Fitting an antibody to a DUF3024 domain-containing protein

A surface that mixes acidic side chains with hydrophobic ones poses a chemical problem: a binder has to cover the nonpolar groups without leaving the charges stripped of water and short of partners. Such a site, on a DUF3024 domain-containing protein from Actinomycetota, was the target for a series of antibody Fv mutants. Every structure and binding outcome here came from a model, and none was measured.

The target sequence was: MPVPPERLKERIAYIVNHHGTQHRPRLEEVTITWRGSFGYLIAWDGFLPGMNEQIKLCRIEYLGDDEEWGFAIYDPATETYVPSQLTTGRDTGHPTEAFDTAAIIHLADYTA

The starting antibody, numbered sequentially along each chain, was: VH: QVQLVQSGAEVKKPGASVKVSCKAFGYTFTRRNMHWVRQAPGQGLEWVGWITPYDGGTNYAQKFQGRVTMTRDTSISTAYMELSRLRSDDTAVYYCARTGSPSPTLYIWGQGTMVTVSS VL: DIQMTQSPSSVSASVGDRVTIACRASESVLYALNWYQQRPGKAPQLLIYAISFLASGVPSRFSGSGSGTDFTLTINSLQPEDFATYYCQQFLSKRWTFGGGTKLEIK

Backbone model:
Amino acid sequence: MPVPPERLKERIAYIVNHHGTQHRPRLEEVTITWRGSFGYLIAWDGFLPGMNEQIKLCRIEYLGDDEEWGFAIYDPATETYVPSQLTTGRDTGHPTEAFDTAAIIHLADYTA
Amino acid sequence: QVQLVQSGAEVKKPGASVKVSCKAFGYTFTRRNMHWVRQAPGQGLEWVGWITPYDGGTNYAQKFQGRVTMTRDTSISTAYMELSRLRSDDTAVYYCARTGSPSPTLYIWGQGTMVTVSS
Amino acid sequence: DIQMTQSPSSVSASVGDRVTIACRASESVLYALNWYQQRPGKAPQLLIYAISFLASGVPSRFSGSGSGTDFTLTINSLQPEDFATYYCQQFLSKRWTFGGGTKLEIK
Repeated sequence: MPVPPERLKERIAYIVNHHGTQHRPRLEEVTITWRGSFGYLIAWDGFLPGMNEQIKLCRIEYLGDDEEWGFAIYDPATETYVPSQLTTGRDTGHPTEAFDTAAIIHLADYTA
Repeated sequence: QVQLVQSGAEVKKPGASVKVSCKAFGYTFTRRNMHWVRQAPGQGLEWVGWITPYDGGTNYAQKFQGRVTMTRDTSISTAYMELSRLRSDDTAVYYCARTGSPSPTLYIWGQGTMVTVSS
Repeated sequence: DIQMTQSPSSVSASVGDRVTIACRASESVLYALNWYQQRPGKAPQLLIYAISFLASGVPSRFSGSGSGTDFTLTINSLQPEDFATYYCQQFLSKRWTFGGGTKLEIK
């Protein structure tokens, strides 16, 4: 399984954080935890300093293409990531599209 | 445990107002949106609106614009819904409901408050 | 606002039957579609969220499917406790809407 280069990880993390906090300004940040080919997108609630809530969003999978990543949405009922379609109807896409799809489900309370 | 406790039943005349309260227990009140849903006897569910307790922002169903006001008092973890210019067809059980995980679901419901509007 | 139309308004079925309930949105709601179950005299309970994800503790005989404007709740092998009213609900817009409900009666 391909592993994303460090420069790509840094660029994707920056893009997703900027995109996420711009579209959901109540969030403190959006971070990605990397494990092999997978990136785990997490939103951090900034409502109360020192009392941030971690909100698990989705998992992206590097497929060897910088622009087309696999997608699985976090299911809190089972505490698993479930392969799912993006809002575009496609199984793969850009990590910002992954954020947008997961935000419909997990960040409804954080609309601007 | 997480719980929503609503104020008691109300009987009102047409033209009056009613204010229903919903006190939250067992979670950080300001972190979750609070919705209000009503159900007339023998009828379906009708979404009234929601409030963001953090900043007090609201969104109301179109049919209630101008008649409903949702507020909250964060110091006592309590949400309020006030409905004015009551009509007989406002007779319903009014529920408060908190969003769940995932957030666009109504997972925790109050016990309901019966509001009866009669002459 | 986005209108949600359920059909049928009621259905009678026997234990063990497969039951299908339809929900149609007046415009696309993407993934933003939940189902609730309400037993008589009780508050509604979340059944399915985001079209097809089962809520915690919901039996696997329940399933949801569809996309865009047309959605389906299916109950395989109907049980006596499934006698209830079922509501679809969209959350794509800031102004949420429920369907009119489908009452499921056990023969």

Each mutant was compared with the parent sequence, meaning the best design up to that point.

The first mutant carried light-chain Y31L, in CDR-L1. The tyrosine had rested against target Q85 and T101 and hydrogen-bonded to the Q85 backbone. Were the binder to take on this change, the predicted result would be improved binding, so it entered the parent sequence. The leucine lay against target I105, and heavy-chain R31 picked up target F47. Nonpolar contact with the target helix may have helped in this setting.

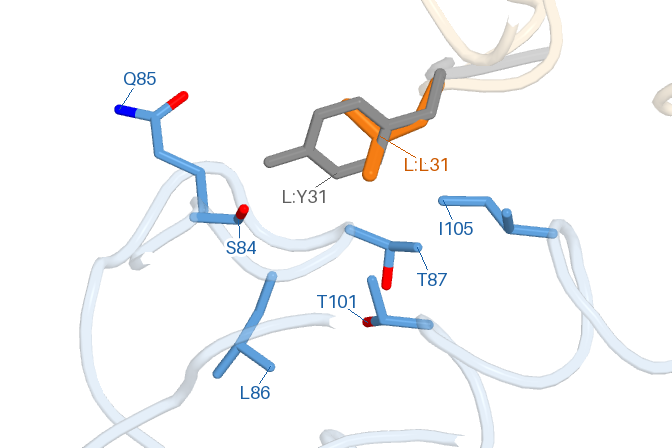
Light-chain Y31L, with the old side chain in gray, the new one in orange, and target residues including Q85, T101 and I105 in blue. Here and below, any dashes link polar atoms that lie close in one sampled model; a bond that most other predictions lack is treated as absent in the text.

Heavy-chain P102D replaced a CDR-H3 proline nestled against target P76, I105 and H106. With this change applied, predicted binding was greatly reduced, and the proline stayed. The model could not place the mutant reliably, so there were no new contacts to read. A charge was probably unwelcome on that largely nonpolar patch, and the loop may also have needed the proline's rigidity.

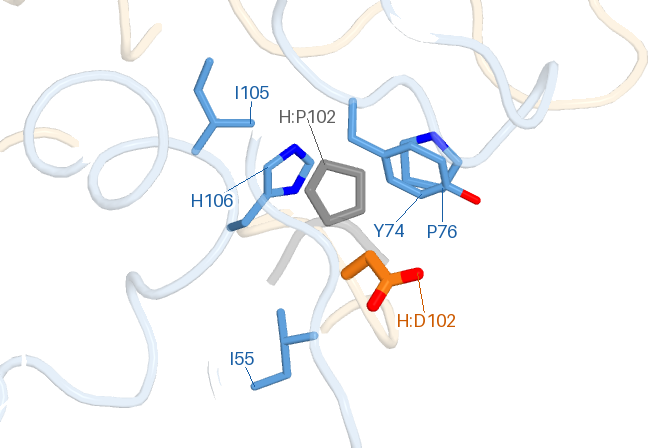
Heavy-chain P102D beside target P76, I105 and H106.

Heavy-chain D55E lengthened a CDR-H2 aspartate that had paired with target R26 at the start but had no steady partner in the parent sequence. Should it be adopted, the model said, the target would be held about equally tightly. It was not kept. The glutamate found no lasting contact either, suggesting that little depended on this position.

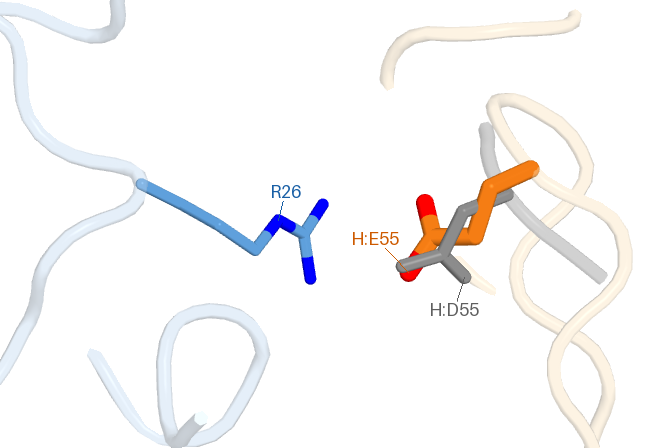
Heavy-chain D55E with target R26.

The next mutant combined heavy-chain G100D and S101R in CDR-H3. The glycine had made no steady contact, and the serine had only grazed target P76. With both in place, the binder was predicted to outbind the parent sequence, and both were carried forward. The arginine lay along target E53 and I55 and formed a salt bridge with E53, while the aspartate had no stable target partner. Charge pairing was a plausible reason, but neither change was tested alone.

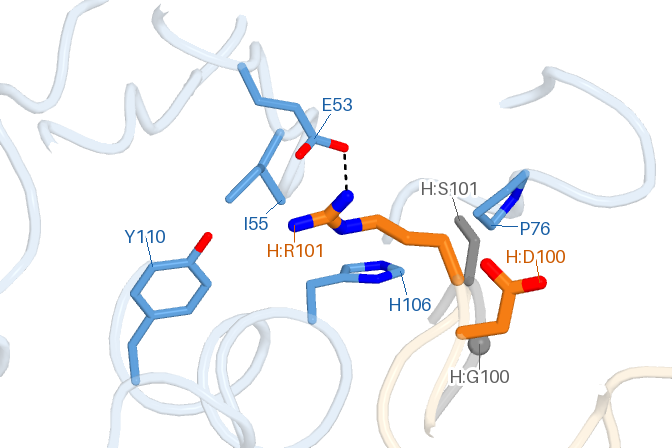
Heavy-chain G100D and S101R with target E53, I55 and P76.

Heavy-chain P104G removed a CDR-H3 ring that had leaned on target I105 and A108. Computed affinity afterward stood above that of the parent sequence, and the glycine was kept. Its backbone hydrogen-bonded to that of target I105, while heavy-chain R101 and P102 gained contact with target P76 and H106, respectively. Glycine has the amide hydrogen and the flexibility that proline lacks, which probably let the loop settle against the helix.

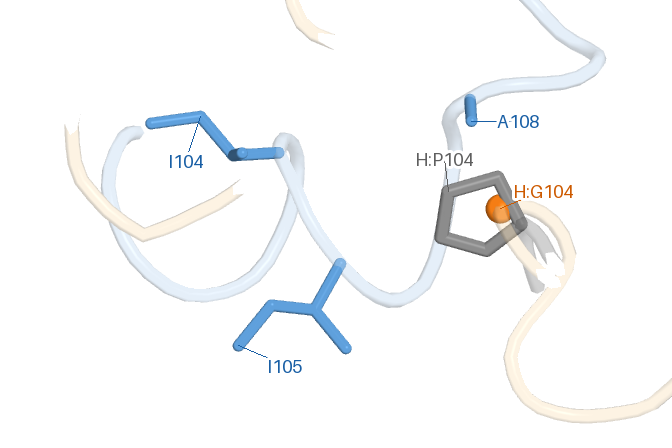
Heavy-chain P104G near target I104, I105 and A108.

Heavy-chain P102L returned to the proline that touched target P76, I105 and H106. Were the binder to take on leucine there, the expected result would be weaker binding, so the parent sequence stood. Leucine reached only target P76, and the salt bridges from heavy-chain R101 to target E53 and from heavy-chain D55 to target R26 disappeared. Since a charged and a nonpolar replacement both fell short, the proline's shape seemed to matter.

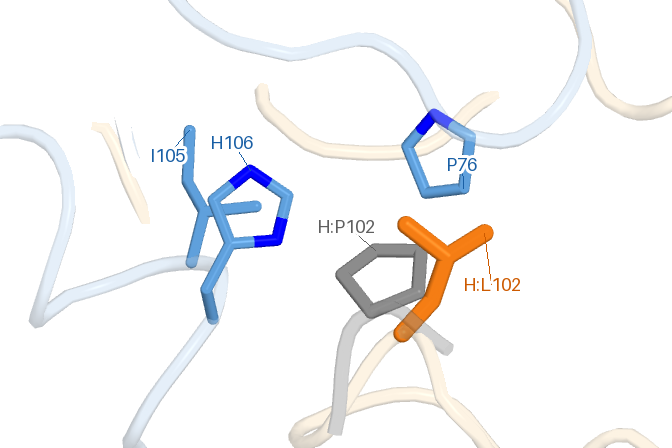
Heavy-chain P102L with target P76, I105 and H106.

Light-chain F53K altered a framework phenylalanine that covered target strand residues I73, D75 and V82. With lysine there, modelled binding was sharply reduced, and the change was dropped. The lysine formed a salt bridge with target D75 but left I73 and V82, and heavy-chain G104 lost its backbone hydrogen bond. An ion pair apparently could not replace an aromatic ring spread over hydrophobic side chains.

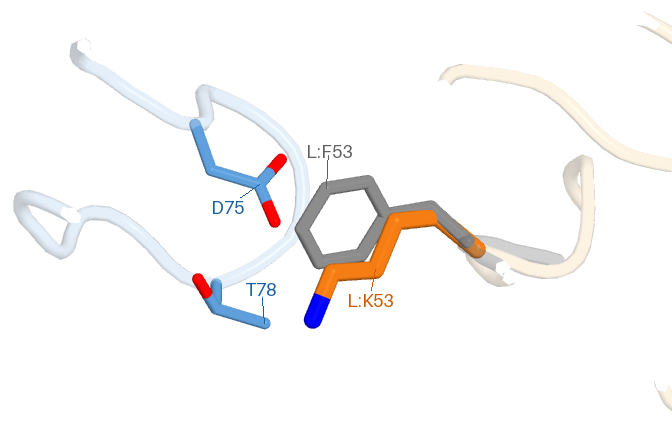
Light-chain F53K near target D75 and T78, with the old binder laid onto the new pose.

Heavy-chain R31K then came together with light-chain L31Y. The CDR-H1 arginine had formed salt bridges with target D45 and E53, touched L48 and hydrogen-bonded to the M51 backbone; the leucine had touched target I105. Should both be adopted, the predicted hold on the target would be about the same, and neither was kept. The lysine retained only target L48, whereas the tyrosine met target I73, Q85, T101 and I105. This mutant alone could not distinguish neutral changes from ones that cancelled.

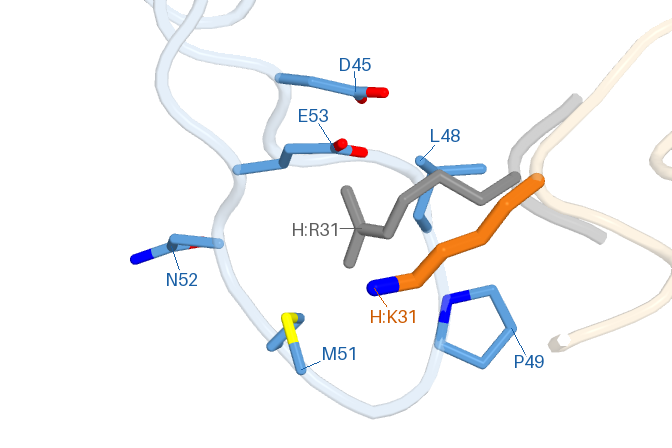
Heavy-chain R31K in the double mutant, with target D45, L48, M51 and E53.

Heavy-chain R31K was also made alone, replacing the same partner of target D45 and E53. With it in place, the binder was predicted to roughly match the parent sequence, which kept its arginine. The lysine held on to target L48 and the M51 backbone without the salt bridges. Those bridges were perhaps worth little, or a nearby positive charge was enough.

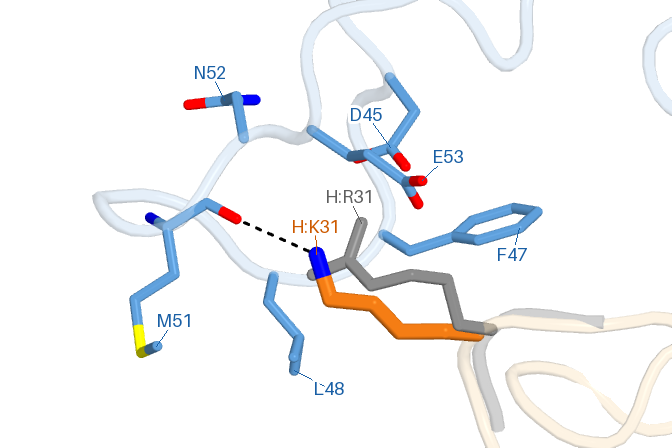
Heavy-chain R31K alone, with target D45, L48, M51 and E53.

Light-chain L31Y alone swapped the leucine on target I105 for the original tyrosine. Computed affinity stood about level with that of the parent sequence, and leucine remained. The tyrosine contacted target I73, T101 and I105 and bonded to the Q85 backbone, while heavy-chain G104 lost its hydrogen bond. Leucine's earlier advantage thus did not recur after CDR-H3 had changed, and the contacts did not clearly explain why.

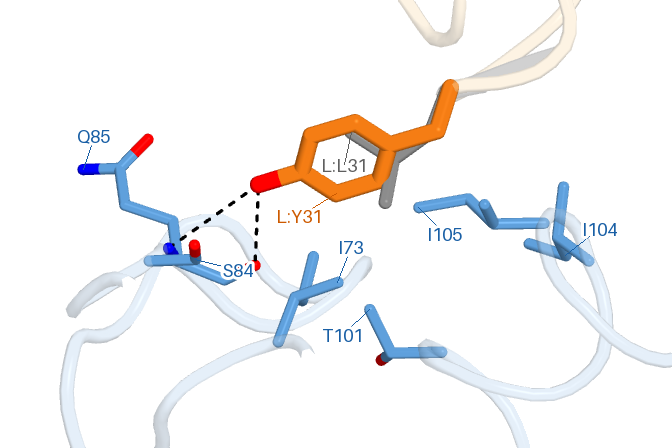
Light-chain L31Y among target I73, Q85, T101 and I105.

Heavy-chain R101Y replaced the arginine that paired with target E53 and lay against I55 and P76. Were the binder to take on tyrosine, the model foresaw essentially no change in binding, and arginine was retained. The tyrosine touched target I55, Y74, P76 and H106 and hydrogen-bonded to the K56 backbone. Broader packing probably made up for the missing charge.

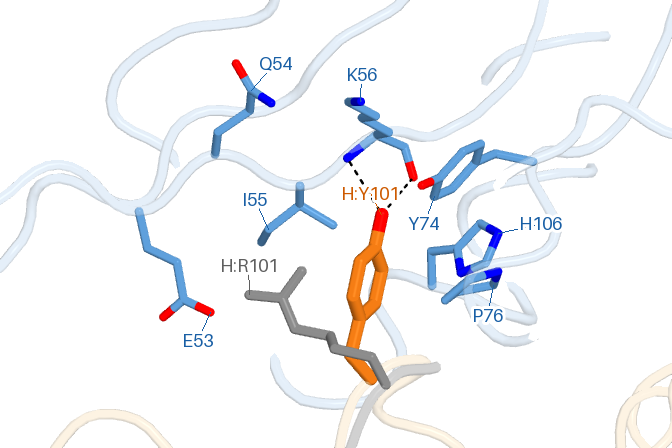
Heavy-chain R101Y with target E53, I55, K56, Y74, P76 and H106.

Heavy-chain N33R changed a CDR-H1 asparagine that hydrogen-bonded to target D109. With this applied, predicted binding was roughly maintained, and the parent sequence stood. The new residue stayed in contact with target D109 and added hydrogen bonds to A108 and T111. The cost of ordering a long side chain may have offset them.

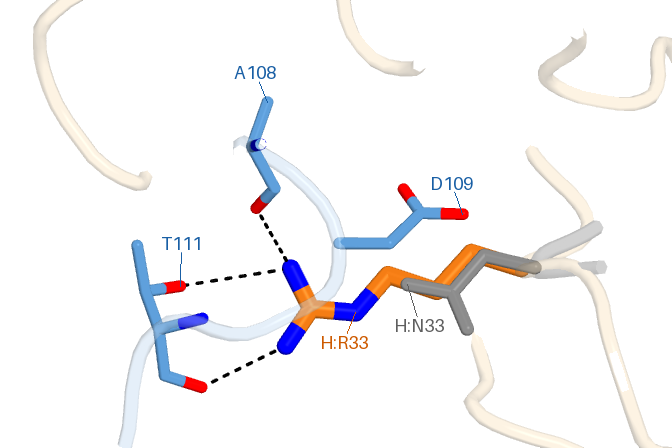
Heavy-chain N33R beside target A108, D109 and T111.

Light-chain Y49N shortened a framework residue that hydrogen-bonded to target D75 and rested on P76. Should it be adopted, the target would be held about as tightly, according to the model. It was not carried forward. The asparagine merely brushed target I105, so the tyrosine's contacts seemed dispensable.

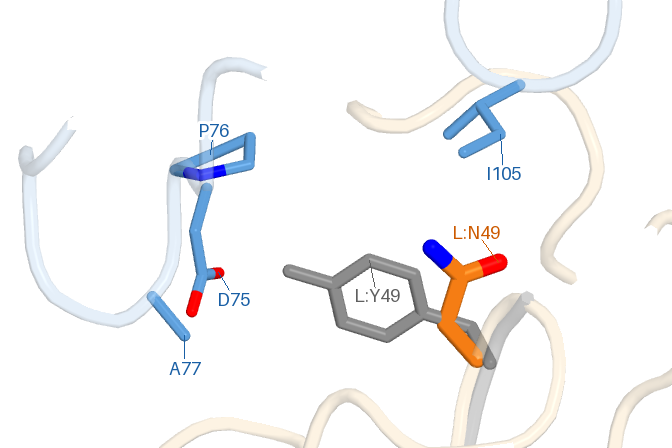
Light-chain Y49N with target D75, P76 and I105.

Heavy-chain T99N replaced a CDR-H3 threonine that also hydrogen-bonded to target D109. With asparagine in place, the binder was expected to perform much like the parent sequence, and threonine stayed. The asparagine made no persistent target contact, suggesting that this hydrogen bond contributed little on its own.

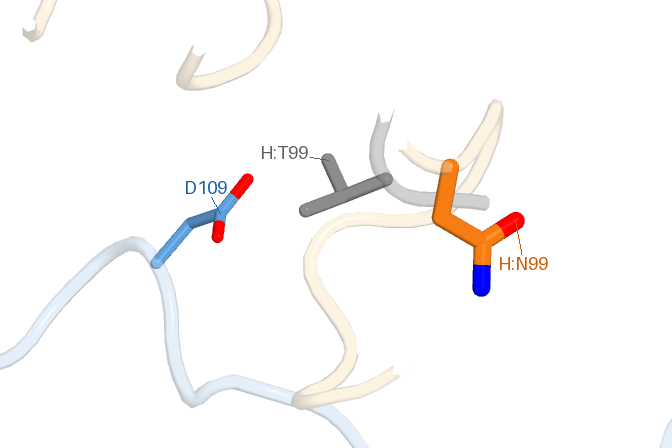
Heavy-chain T99N with target D109.

Heavy-chain Y107R changed a CDR-H3 tyrosine that had no steady contact with the target. Predicted affinity afterward stood above that of the parent sequence, and the change was kept. The arginine had no steady contact either, so the interface did not explain the gain. Longer-range attraction to the acidic site was one possibility, and an effect on loop shape was another.

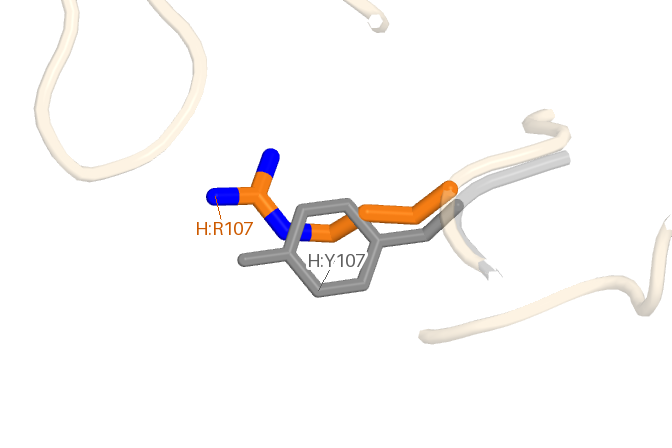
Heavy-chain Y107R, with no target residue close enough to be drawn.

The best design overall carried light-chain Y31L and heavy-chain G100D, S101R, P104G and Y107R. It had a confidently modelled interface and was predicted to bind far better than the start.

Its sequence was: VH: QVQLVQSGAEVKKPGASVKVSCKAFGYTFTRRNMHWVRQAPGQGLEWVGWITPYDGGTNYAQKFQGRVTMTRDTSISTAYMELSRLRSDDTAVYYCARTDRPSGTLRIWGQGTMVTVSS VL: DIQMTQSPSSVSASVGDRVTIACRASESVLLALNWYQQRPGKAPQLLIYAISFLASGVPSRFSGSGSGTDFTLTINSLQPEDFATYYCQQFLSKRWTFGGGTKLEIK

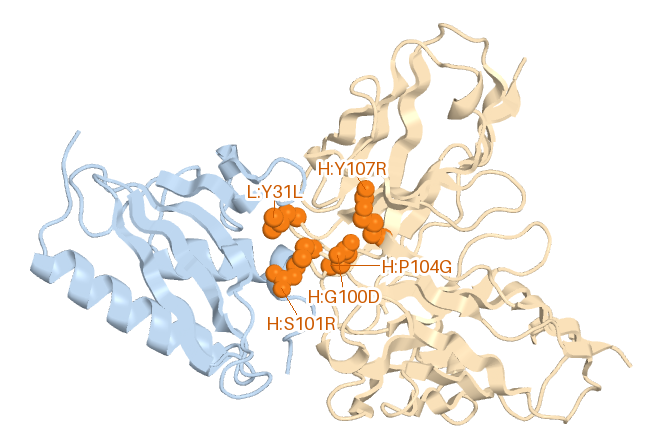
The whole final complex, with the target in pale blue, the binder in pale orange and the side chains that differ from the start as orange spheres.

Taken together, the predictions favored close nonpolar packing at two positions above all: proline at heavy-chain 102, against target P76, I105 and H106, and phenylalanine at light-chain 53, over target I73 and V82. They also favored glycine at heavy-chain 104, where the backbone could meet the target helix, and a large side chain at heavy-chain 101, where arginine and tyrosine served about equally alongside heavy-chain D100. Arginine was preferred to tyrosine at heavy-chain 107, while light-chain 31 ultimately accepted leucine or tyrosine.

The polar contacts at heavy-chain 31, 33, 55 and 99 and light-chain 49 tolerated the replacements tried, and extra hydrogen bonds did not assure tighter predicted binding. What the model disfavored was giving up heavy-chain P102, even for leucine, and most of all putting a charged side chain in place of that proline or light-chain F53, even when the latter change brought a new salt bridge.